Designing a minibinder against an Fe2+/Zn2+ uptake regulation protein

The target is an Fe2+/Zn2+ uptake regulation protein from Thermoanaerobacteraceae: MQKEEALKKLKAHNYKLTPQRELILDIMLSNQGYLSVKDVYEKVREVFPQVSIDTVYRTLSLLKNLNILNEAIIGNNIMYVAKKHLHNHTMRCLKCGRVFEMEICPLELLIDQIKDFEVVDHKIEIVGYCKECRSNPN

The starting binder is: RRVRLELPEELIELMESGAVITTVYQGGEFLGGPSPSPGWVYVDDSIDVSVGDTVKVRAYLIESLKESDDDDVDFEEYEAKIIEIDDN

A model of the two together, with the target as the first chain:
């Protein structure tokens, strides 16, 4: 399922799956929201007390570079979240800043039009005005 | 937030050969890590930094990360000065 896909990406790019890398992946895939490097570090230390924060950051960075994680700035902090096909599609209000998730993947509607290309990832953000802000755009 | 570092010449040469900045410290405290923009790093908003501060940066070759266990990955450590802060 999702973990198996992440493991395939790691193997295809010749990354070793160390016990610490696997735990970090498990933490990120089981969490439903954004986590900071420090949040992940504290969770990993519960199992590997000797882990360095460098190890955690390197692992999160490589998972992001493989498009297994998204990186976002939330409250001016770097946050990470596992990419899920249900959560890669957001709408952001330009006035109030609220973020909404689409339940349907727009790529599924367009996949037949993508030829001669292996799609491994996508990111879709729609920007506009939410219902409340649309009725008072100023 | 992001900060821009004045990178020493040795580190710039290493980055041209494939190294990246992965971790930034001040006084032993973790500050943050890489951004997509060369010379810029993300720093946790709760950490107090100023332009002119000296920080320690750790650099790794990405290909070394592919081949090594986490505990065996070598890094080079450099001092760098914060020369700009981007709050948003």
């Amino acid at each position: 399922m999702q973990k198996e896909e992440a493991l395939k990406k790691l193997k295809a790019h010749n990354y070793k799956l160390t016990p610490q890398r696997e735990l970090i992946l498990d933490i990120m895939l089981s969490n439903q929201g954004y986590l900071s490097v420090k949040d992940v570090y504290e969770k990993v230390r519960e199992v590997f007390p000797q882990v360095s924060i460098d190890t955690v950051y390197r692992t999160l960075s490589l998972l992001k570079n493989l498009n297994i994680l998204n990186e976002a700035i939330i409250g001016n902090n770097i946050m990470y979240v596992a990419k899920k096909h249900l959560h890669n599609h957001t709408m952001r209000c330009l006035k109030c800043g609220r973020v909404f998730e689409m339940e349907i993947c727009p790529l599924e509607l367009l996949i037949d039009q993508i030829k001669d290309f292996e799609v491994v990832d996508h990111k879709i953000e729609i920007v506009g005005y939410c219902k409340e802000c649309r009725s008072n755009p100023n | 937030r992001r900060v821009r570092l004045e990178l020493p010449e040795e580190l710039i040469e290493l980055m041209e050969s494939g190294a990246v900045i992965t971790t930034v410290y001040q006084g032993g405290e973790f500050l943050g890590g890489p951004s997509p923009s060369p010379g810029w790093v993300y720093v946790d908003d709760s950490i107090d930094v100023s332009v002119g501060d000296t920080v320690k940066v750790r650099a790794y070759l990405i290909e070394s990360l592919k081949e090594s266990d986490d505990d065996d990955v070598d890094f080079e450590e450099y001092e760098a000065k914060i020369i700009e802060i981007d709050d948003n």

All structures, and all verdicts on whether a change strengthens, weakens or preserves binding, are computed rather than measured.

Should I expect Tyr25Asn + Gly33Val + Tyr60Glu in the binder to boost binding? No, expect a decline. Neither this mutant nor the starting design can be placed reliably on the target, so contacts offer no explanation. The starting design remains the current lead.

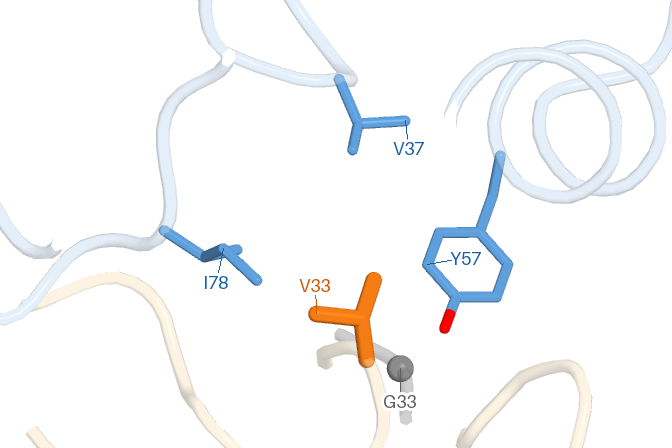
Gly33Val, with the old residue in gray, the new one in orange, and target Val37, Tyr57 and Ile78 in blue. Only one of the repeated predictions is pictured each time, with dashes for its possible hydrogen bonds; the description keeps to bonds found in a majority of the models.

What happens to predicted binding when the binder carries Met15Ile + Tyr25His? It probably stays level. These helix and strand changes leave the binding mode unresolved, and neither is kept.

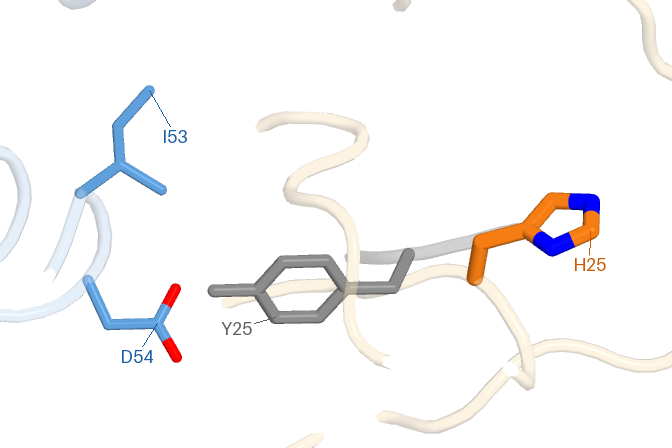
Tyr25His with target Ile53 and Asp54.

Is the Asp45Asn mutant a predicted gain, a loss, or neutral for binding? A loss. It removes a negative charge from a binder loop, but without a dependable model of the complex the cause is unclear.

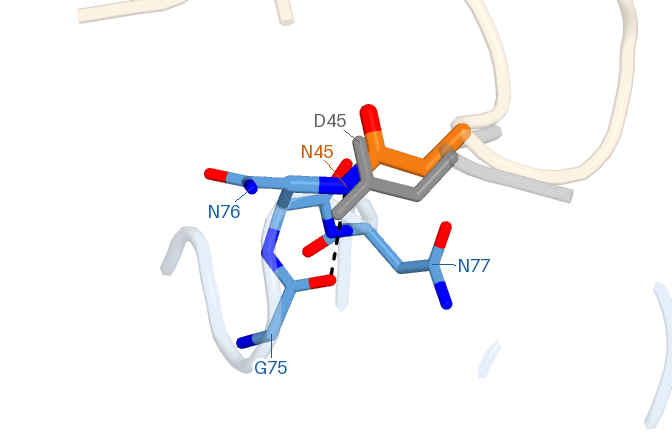
Asp45Asn with target Gly75, Asn76 and Asn77.

Is the binder predicted to bind better with Ser35Asn + Ser68Asn? Yes, far better, and this mutant becomes the current lead. It now settles into a defined position, where binder Asn35 hydrogen-bonds to target Glu71 and rests against target Ile78, while binder Asn68 only grazes target Arg21. An amide reaches farther than a serine hydroxyl, which may suit position 35, but neither loop change is tested alone.

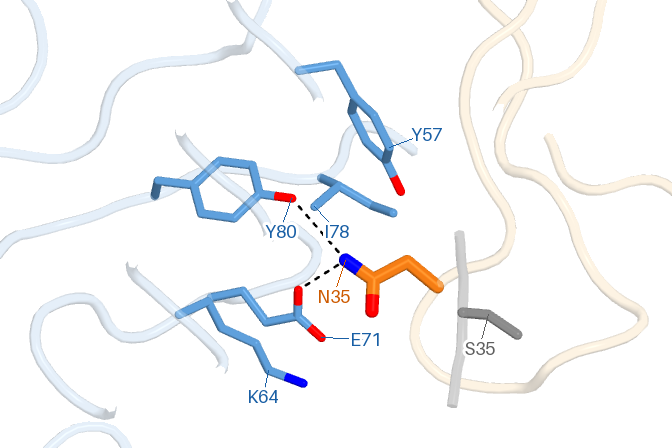
Ser35Asn with target Tyr57, Glu71 and Ile78.

Might the Pro38Ser + Asp87Asn mutant be expected to bind more poorly? No; it is predicted to bind better, and both changes are kept. Binder position 38 has no lasting contact before or after, and position 87 gives up a faint one with target Asn76. The backbone of binder Asn88 gains a hydrogen bond to that asparagine, while binder Arg58 loses its salt bridge to target Asp54. Any benefit seems indirect.

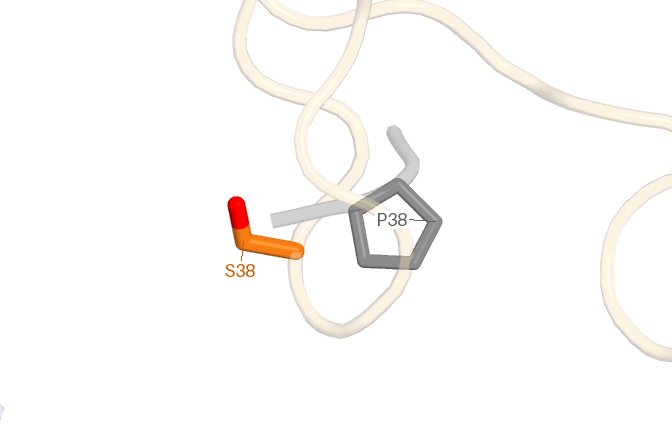
Pro38Ser, with the earlier binder overlaid on the mutant's pose and no target residue close enough to draw.

Should I expect Ile21Arg to boost binding? No, expect a steep decline. Binder Ile21 sits on a strand and nestles against Arg58, Ser61 and Leu62 of a target helix; with arginine there, no reliable complex emerges. A long, positive side chain probably fits this patch badly and may repel target Arg58.

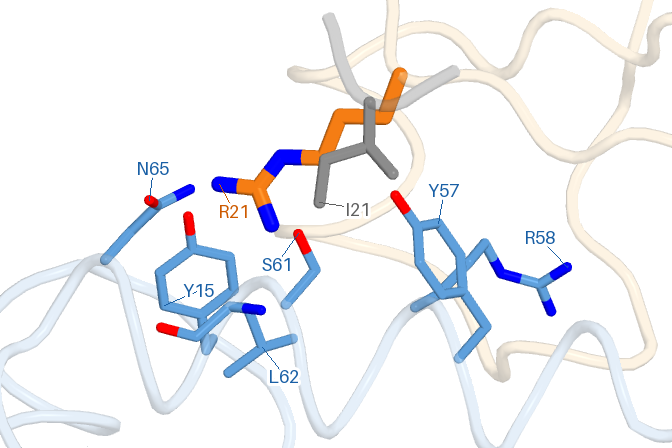
Ile21Arg with target Arg58, Ser61 and Leu62.

What happens to predicted binding with Ile21Asp + Thr23His? It deteriorates sharply. Binder Asp21 trades the isoleucine's packing for a hydrogen bond to target Ser61, while binder His23 keeps the threonine's contact with target Tyr57 and adds target Arg58. Salt bridges form elsewhere, but binder Lys66 and Asp69 lose hydrogen bonds to target His13, Arg21 and Thr18. Placing a charge against target Leu62 may cost more than the new contacts return.

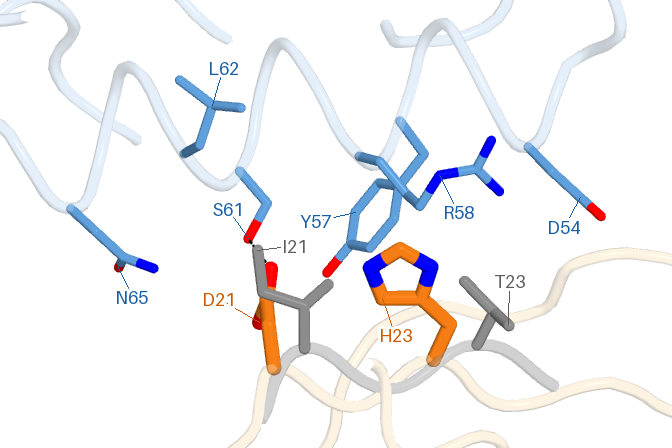
Ile21Asp + Thr23His with target Tyr57, Arg58, Ser61 and Leu62.

Does Lys66Arg + Asp71Glu count as a gain, a loss, or neutral in modelled binding? A loss. Binder Arg66 reproduces the lysine's contacts with target His13 through Lys16 and Arg21. Binder Glu71 still hydrogen-bonds to target Ser52 and Thr55, but loses the aspartate's salt bridge to target Arg58 and approaches target Asp54. Repulsion between these acids is a plausible cause, though the changes are not separated.

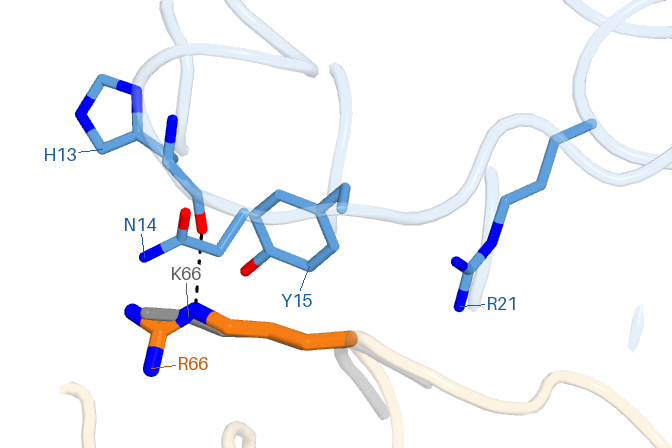
Lys66Arg with target His13, Asn14, Tyr15 and Arg21.

Is the binder expected to bind better with Pro34Val? Yes, better binding is predicted, and this becomes the current lead. The loop proline has no persistent contact, whereas valine brushes target Tyr57. The bond from binder Asn35 to target Glu71 shows up again. Binder Asp69 leaves target Thr18 for target Thr59 and takes over the salt bridge to target Arg58 from binder Asp71. Removing the rigid proline may help the loop position Asn35.

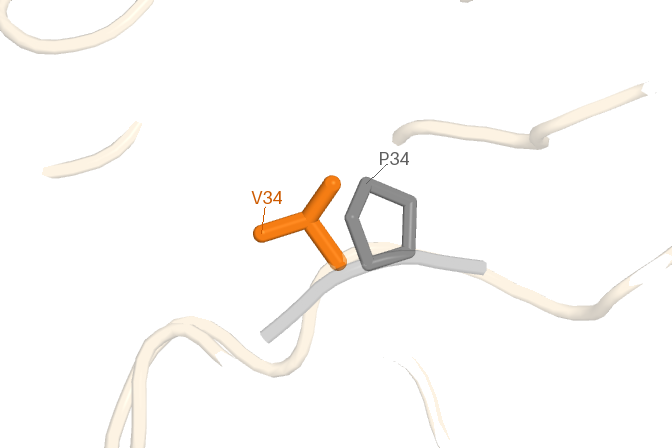
Pro34Val, with no target residue close enough to draw.

Might Arg1Met + Asp70Ser + Glu77Leu be expected to bind more poorly? Yes, much poorer binding is expected. Binder position 1 still just skims target Asn76, and position 77 still has no stable contact. Binder Ser70 replaces a glancing contact with a backbone hydrogen bond to target Arg58, while binder Asp69 lets go of target Arg58 and Thr59. Target Asp54 gains hydrogen bonds from binder Thr23 and Tyr60 but loses contact with binder Phe30. These trades do not explain so large a drop.

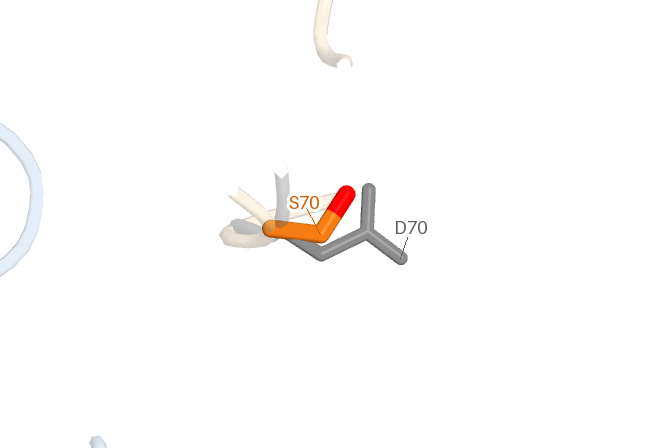
Asp70Ser, with no target residue within drawing range.

Should I expect Ser64Glu + Asp70Ser to boost binding? No, expect little change, so the current lead stays. Binder helix position 64 makes no consistent contact as either residue. Binder Ser70 again bonds through its backbone to target Arg58, and the bonds gained at target Asp54 may offset those lost by binder Asp69.

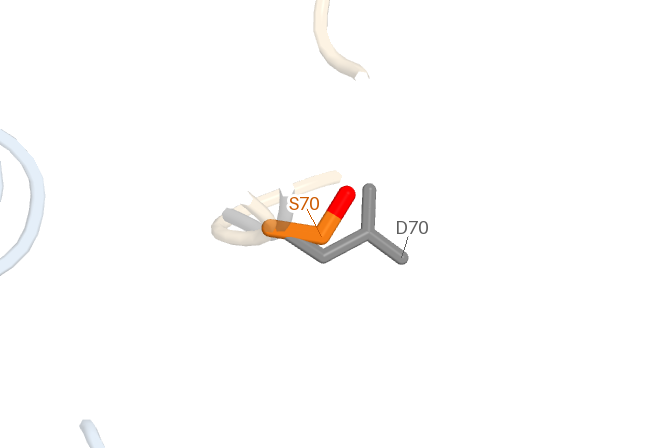
Asp70Ser, with no target residue near enough to show.

What happens to computed binding when the binder carries Ile21Leu + Tyr42Asn + Lys66Pro? It deteriorates greatly. The binder no longer has a clear placement, and separate contact sites are altered at once. Leucine reshapes position 21, asparagine removes the ring lying against target Ile73 and Ile78, and proline may distort the helix backbone that bonds to target Lys16 and Arg21. Any of them could be responsible.

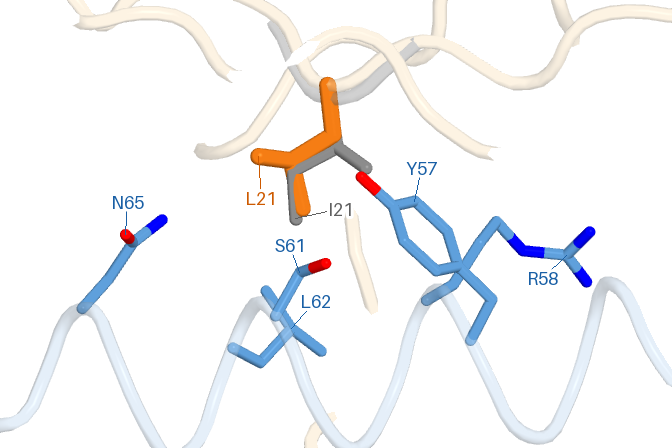
Ile21Leu, overlaid on the earlier design's pose, with target Arg58, Ser61 and Leu62.

Would you label Asp69Thr + Asn88Lys a predicted gain, a loss, or neutral? A loss. Binder Asp69 lies against target Arg21, pairs with target Arg58 and hydrogen-bonds to target Thr59; threonine offers only a backbone bond to that Arg58. Binder position 88 stays in marginal contact with target Asn76. Losing an acid between two arginines is the likelier, though unproven, cause.

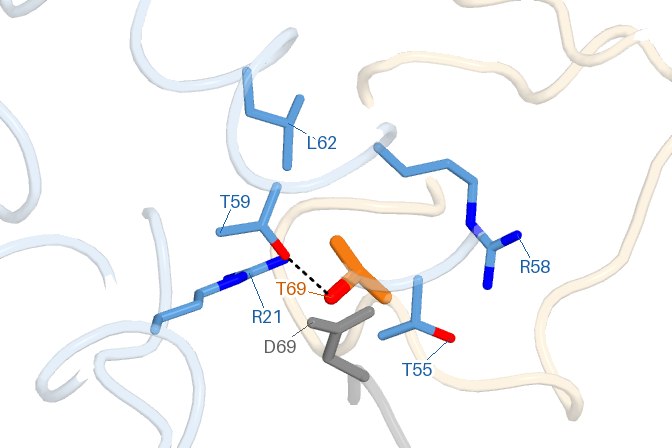
Asp69Thr with target Arg21, Arg58 and Thr59.

Is the binder predicted to bind better with Ile62Val + Asp70Ser? No, about the same, and the current lead stays. The smaller binder Val62 still lightly touches target Tyr15 and Leu62 but no longer reaches target Asn65. Target Arg58 gains the backbone bond from binder Ser70 and loses bonds from binder Tyr60 and Asp69, which turn to target Asp54 and Thr18. The exchanges seem to cancel.

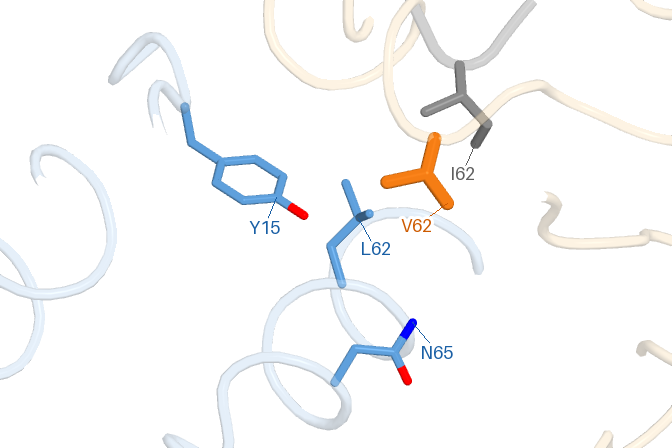
Ile62Val with target Tyr15, Leu62 and Asn65.

Might Ile21Trp + Lys66Ile + Asp86Asn be expected to bind more poorly? Yes, far poorer binding is expected. No trustworthy complex is found. Tryptophan may be too bulky against the target helix, and branched isoleucine cannot copy the lysine's side-chain bond to the backbone of target His13. Binder Asp86 has only a slight contact with target Asn76 to lose, making it a weaker suspect.

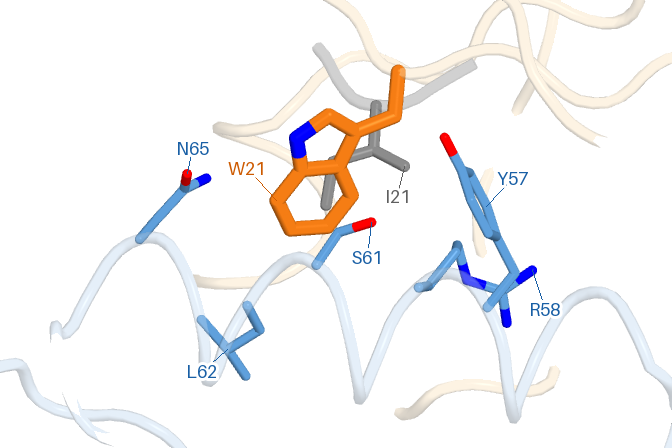
Ile21Trp with target Arg58, Ser61 and Leu62.

Should I expect Gly33Val + Lys66Gly to boost binding? No, expect a large decline. The binder's placement again becomes uncertain. Glycine at position 66 removes the side chain lying along target Asn14 and Tyr15 and may loosen the binder helix. Valine could also strain the loop where binder Gly33 skims target Tyr57.

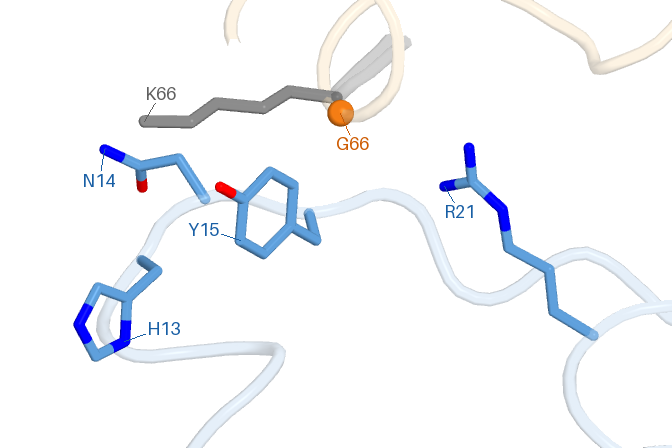
Lys66Gly with target His13, Asn14, Tyr15 and Arg21.

What happens to predicted binding with Ile62Val + Asp70Ser + Glu77Leu? It probably improves, and this becomes the current lead. Binder Val62 now sits snugly against target Leu62, which the isoleucine only brushes. Binder Ser70 makes its backbone bond to target Arg58, and binder Thr23 and Tyr60 bond to target Asp54, while binder Asp69 releases target Arg58 and Thr59. Only Glu77Leu distinguishes this mutant from the neutral Ile62Val + Asp70Ser, yet Leu77 makes no lasting target contact. Its help is presumably indirect and dependent on context, since it also appears in the much poorer mutant carrying Arg1Met.

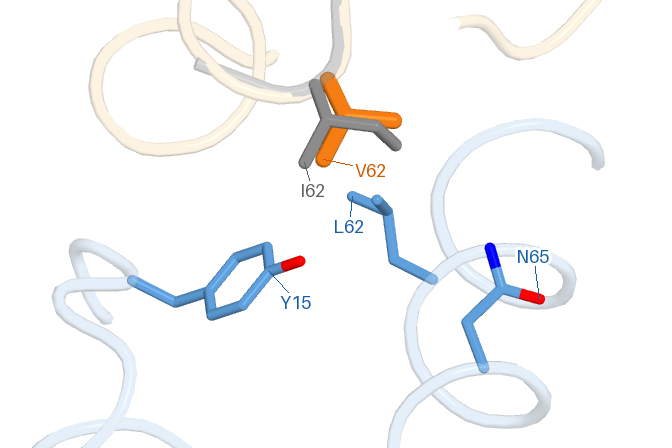
Ile62Val alongside target Tyr15, Leu62 and Asn65.

Is Ile21Arg + Asn35Ile a gain, a loss, or neutral in predicted binding? A large loss. No convincing binding mode remains. Binder Ile35 cannot make the amide's hydrogen bond to target Glu71, but Ile21Arg is similarly damaging alone in an earlier lead and may be enough to explain the result.

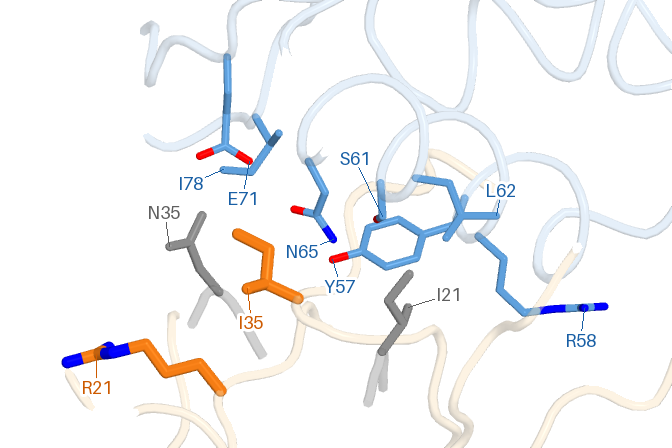
Ile21Arg + Asn35Ile, overlaid on the earlier design's pose, with target Arg58, Leu62, Glu71 and Ile78.

The best design carries Pro34Val + Ser35Asn + Pro38Ser + Ile62Val + Ser68Asn + Asp70Ser + Glu77Leu + Asp87Asn and is predicted to bind far better than the start: RRVRLELPEELIELMESGAVITTVYQGGEFLGGVNPSSGWVYVDDSIDVSVGDTVKVRAYLVESLKENDSDDVDFELYEAKIIEIDNN

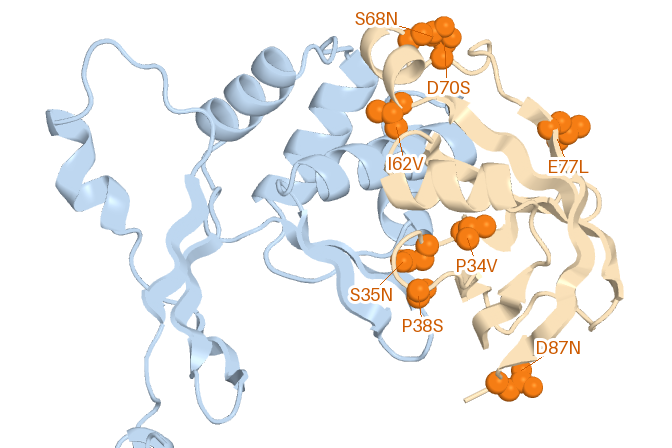
The final complex, with the target in pale blue, the binder in pale orange, and side chains that differ from the start as orange spheres.

The predictions favor compact hydrophobic side chains against the target helix around Arg58 and Leu62, supplied by binder Ile21, Val62 and Leu65. Aromatic rings cover other patches, with binder Phe30 on target Ile53 and Tyr57, and binder Tyr42 on target Ile73 and Ile78. The target's acids take hydrogen-bond donors or positive charge: binder Thr23, Tyr25, Tyr60 and Arg58 surround target Asp54, and binder Asn35 meets target Glu71, preferably with valine rather than proline just before it.

They also favor lysine at binder position 66 along target His13 to Lys16, and short acids at binder positions 69 and 71, facing target Thr18 and Arg21, and Ser52 and Thr55, respectively. The clearest thing to avoid is arginine at binder position 21. Mutants with several changes also argue, less directly, against an acid or a bulky ring there, against proline, glycine or isoleucine at 66, against removing the charge at 69, and against lengthening the acid at 71 toward target Asp54.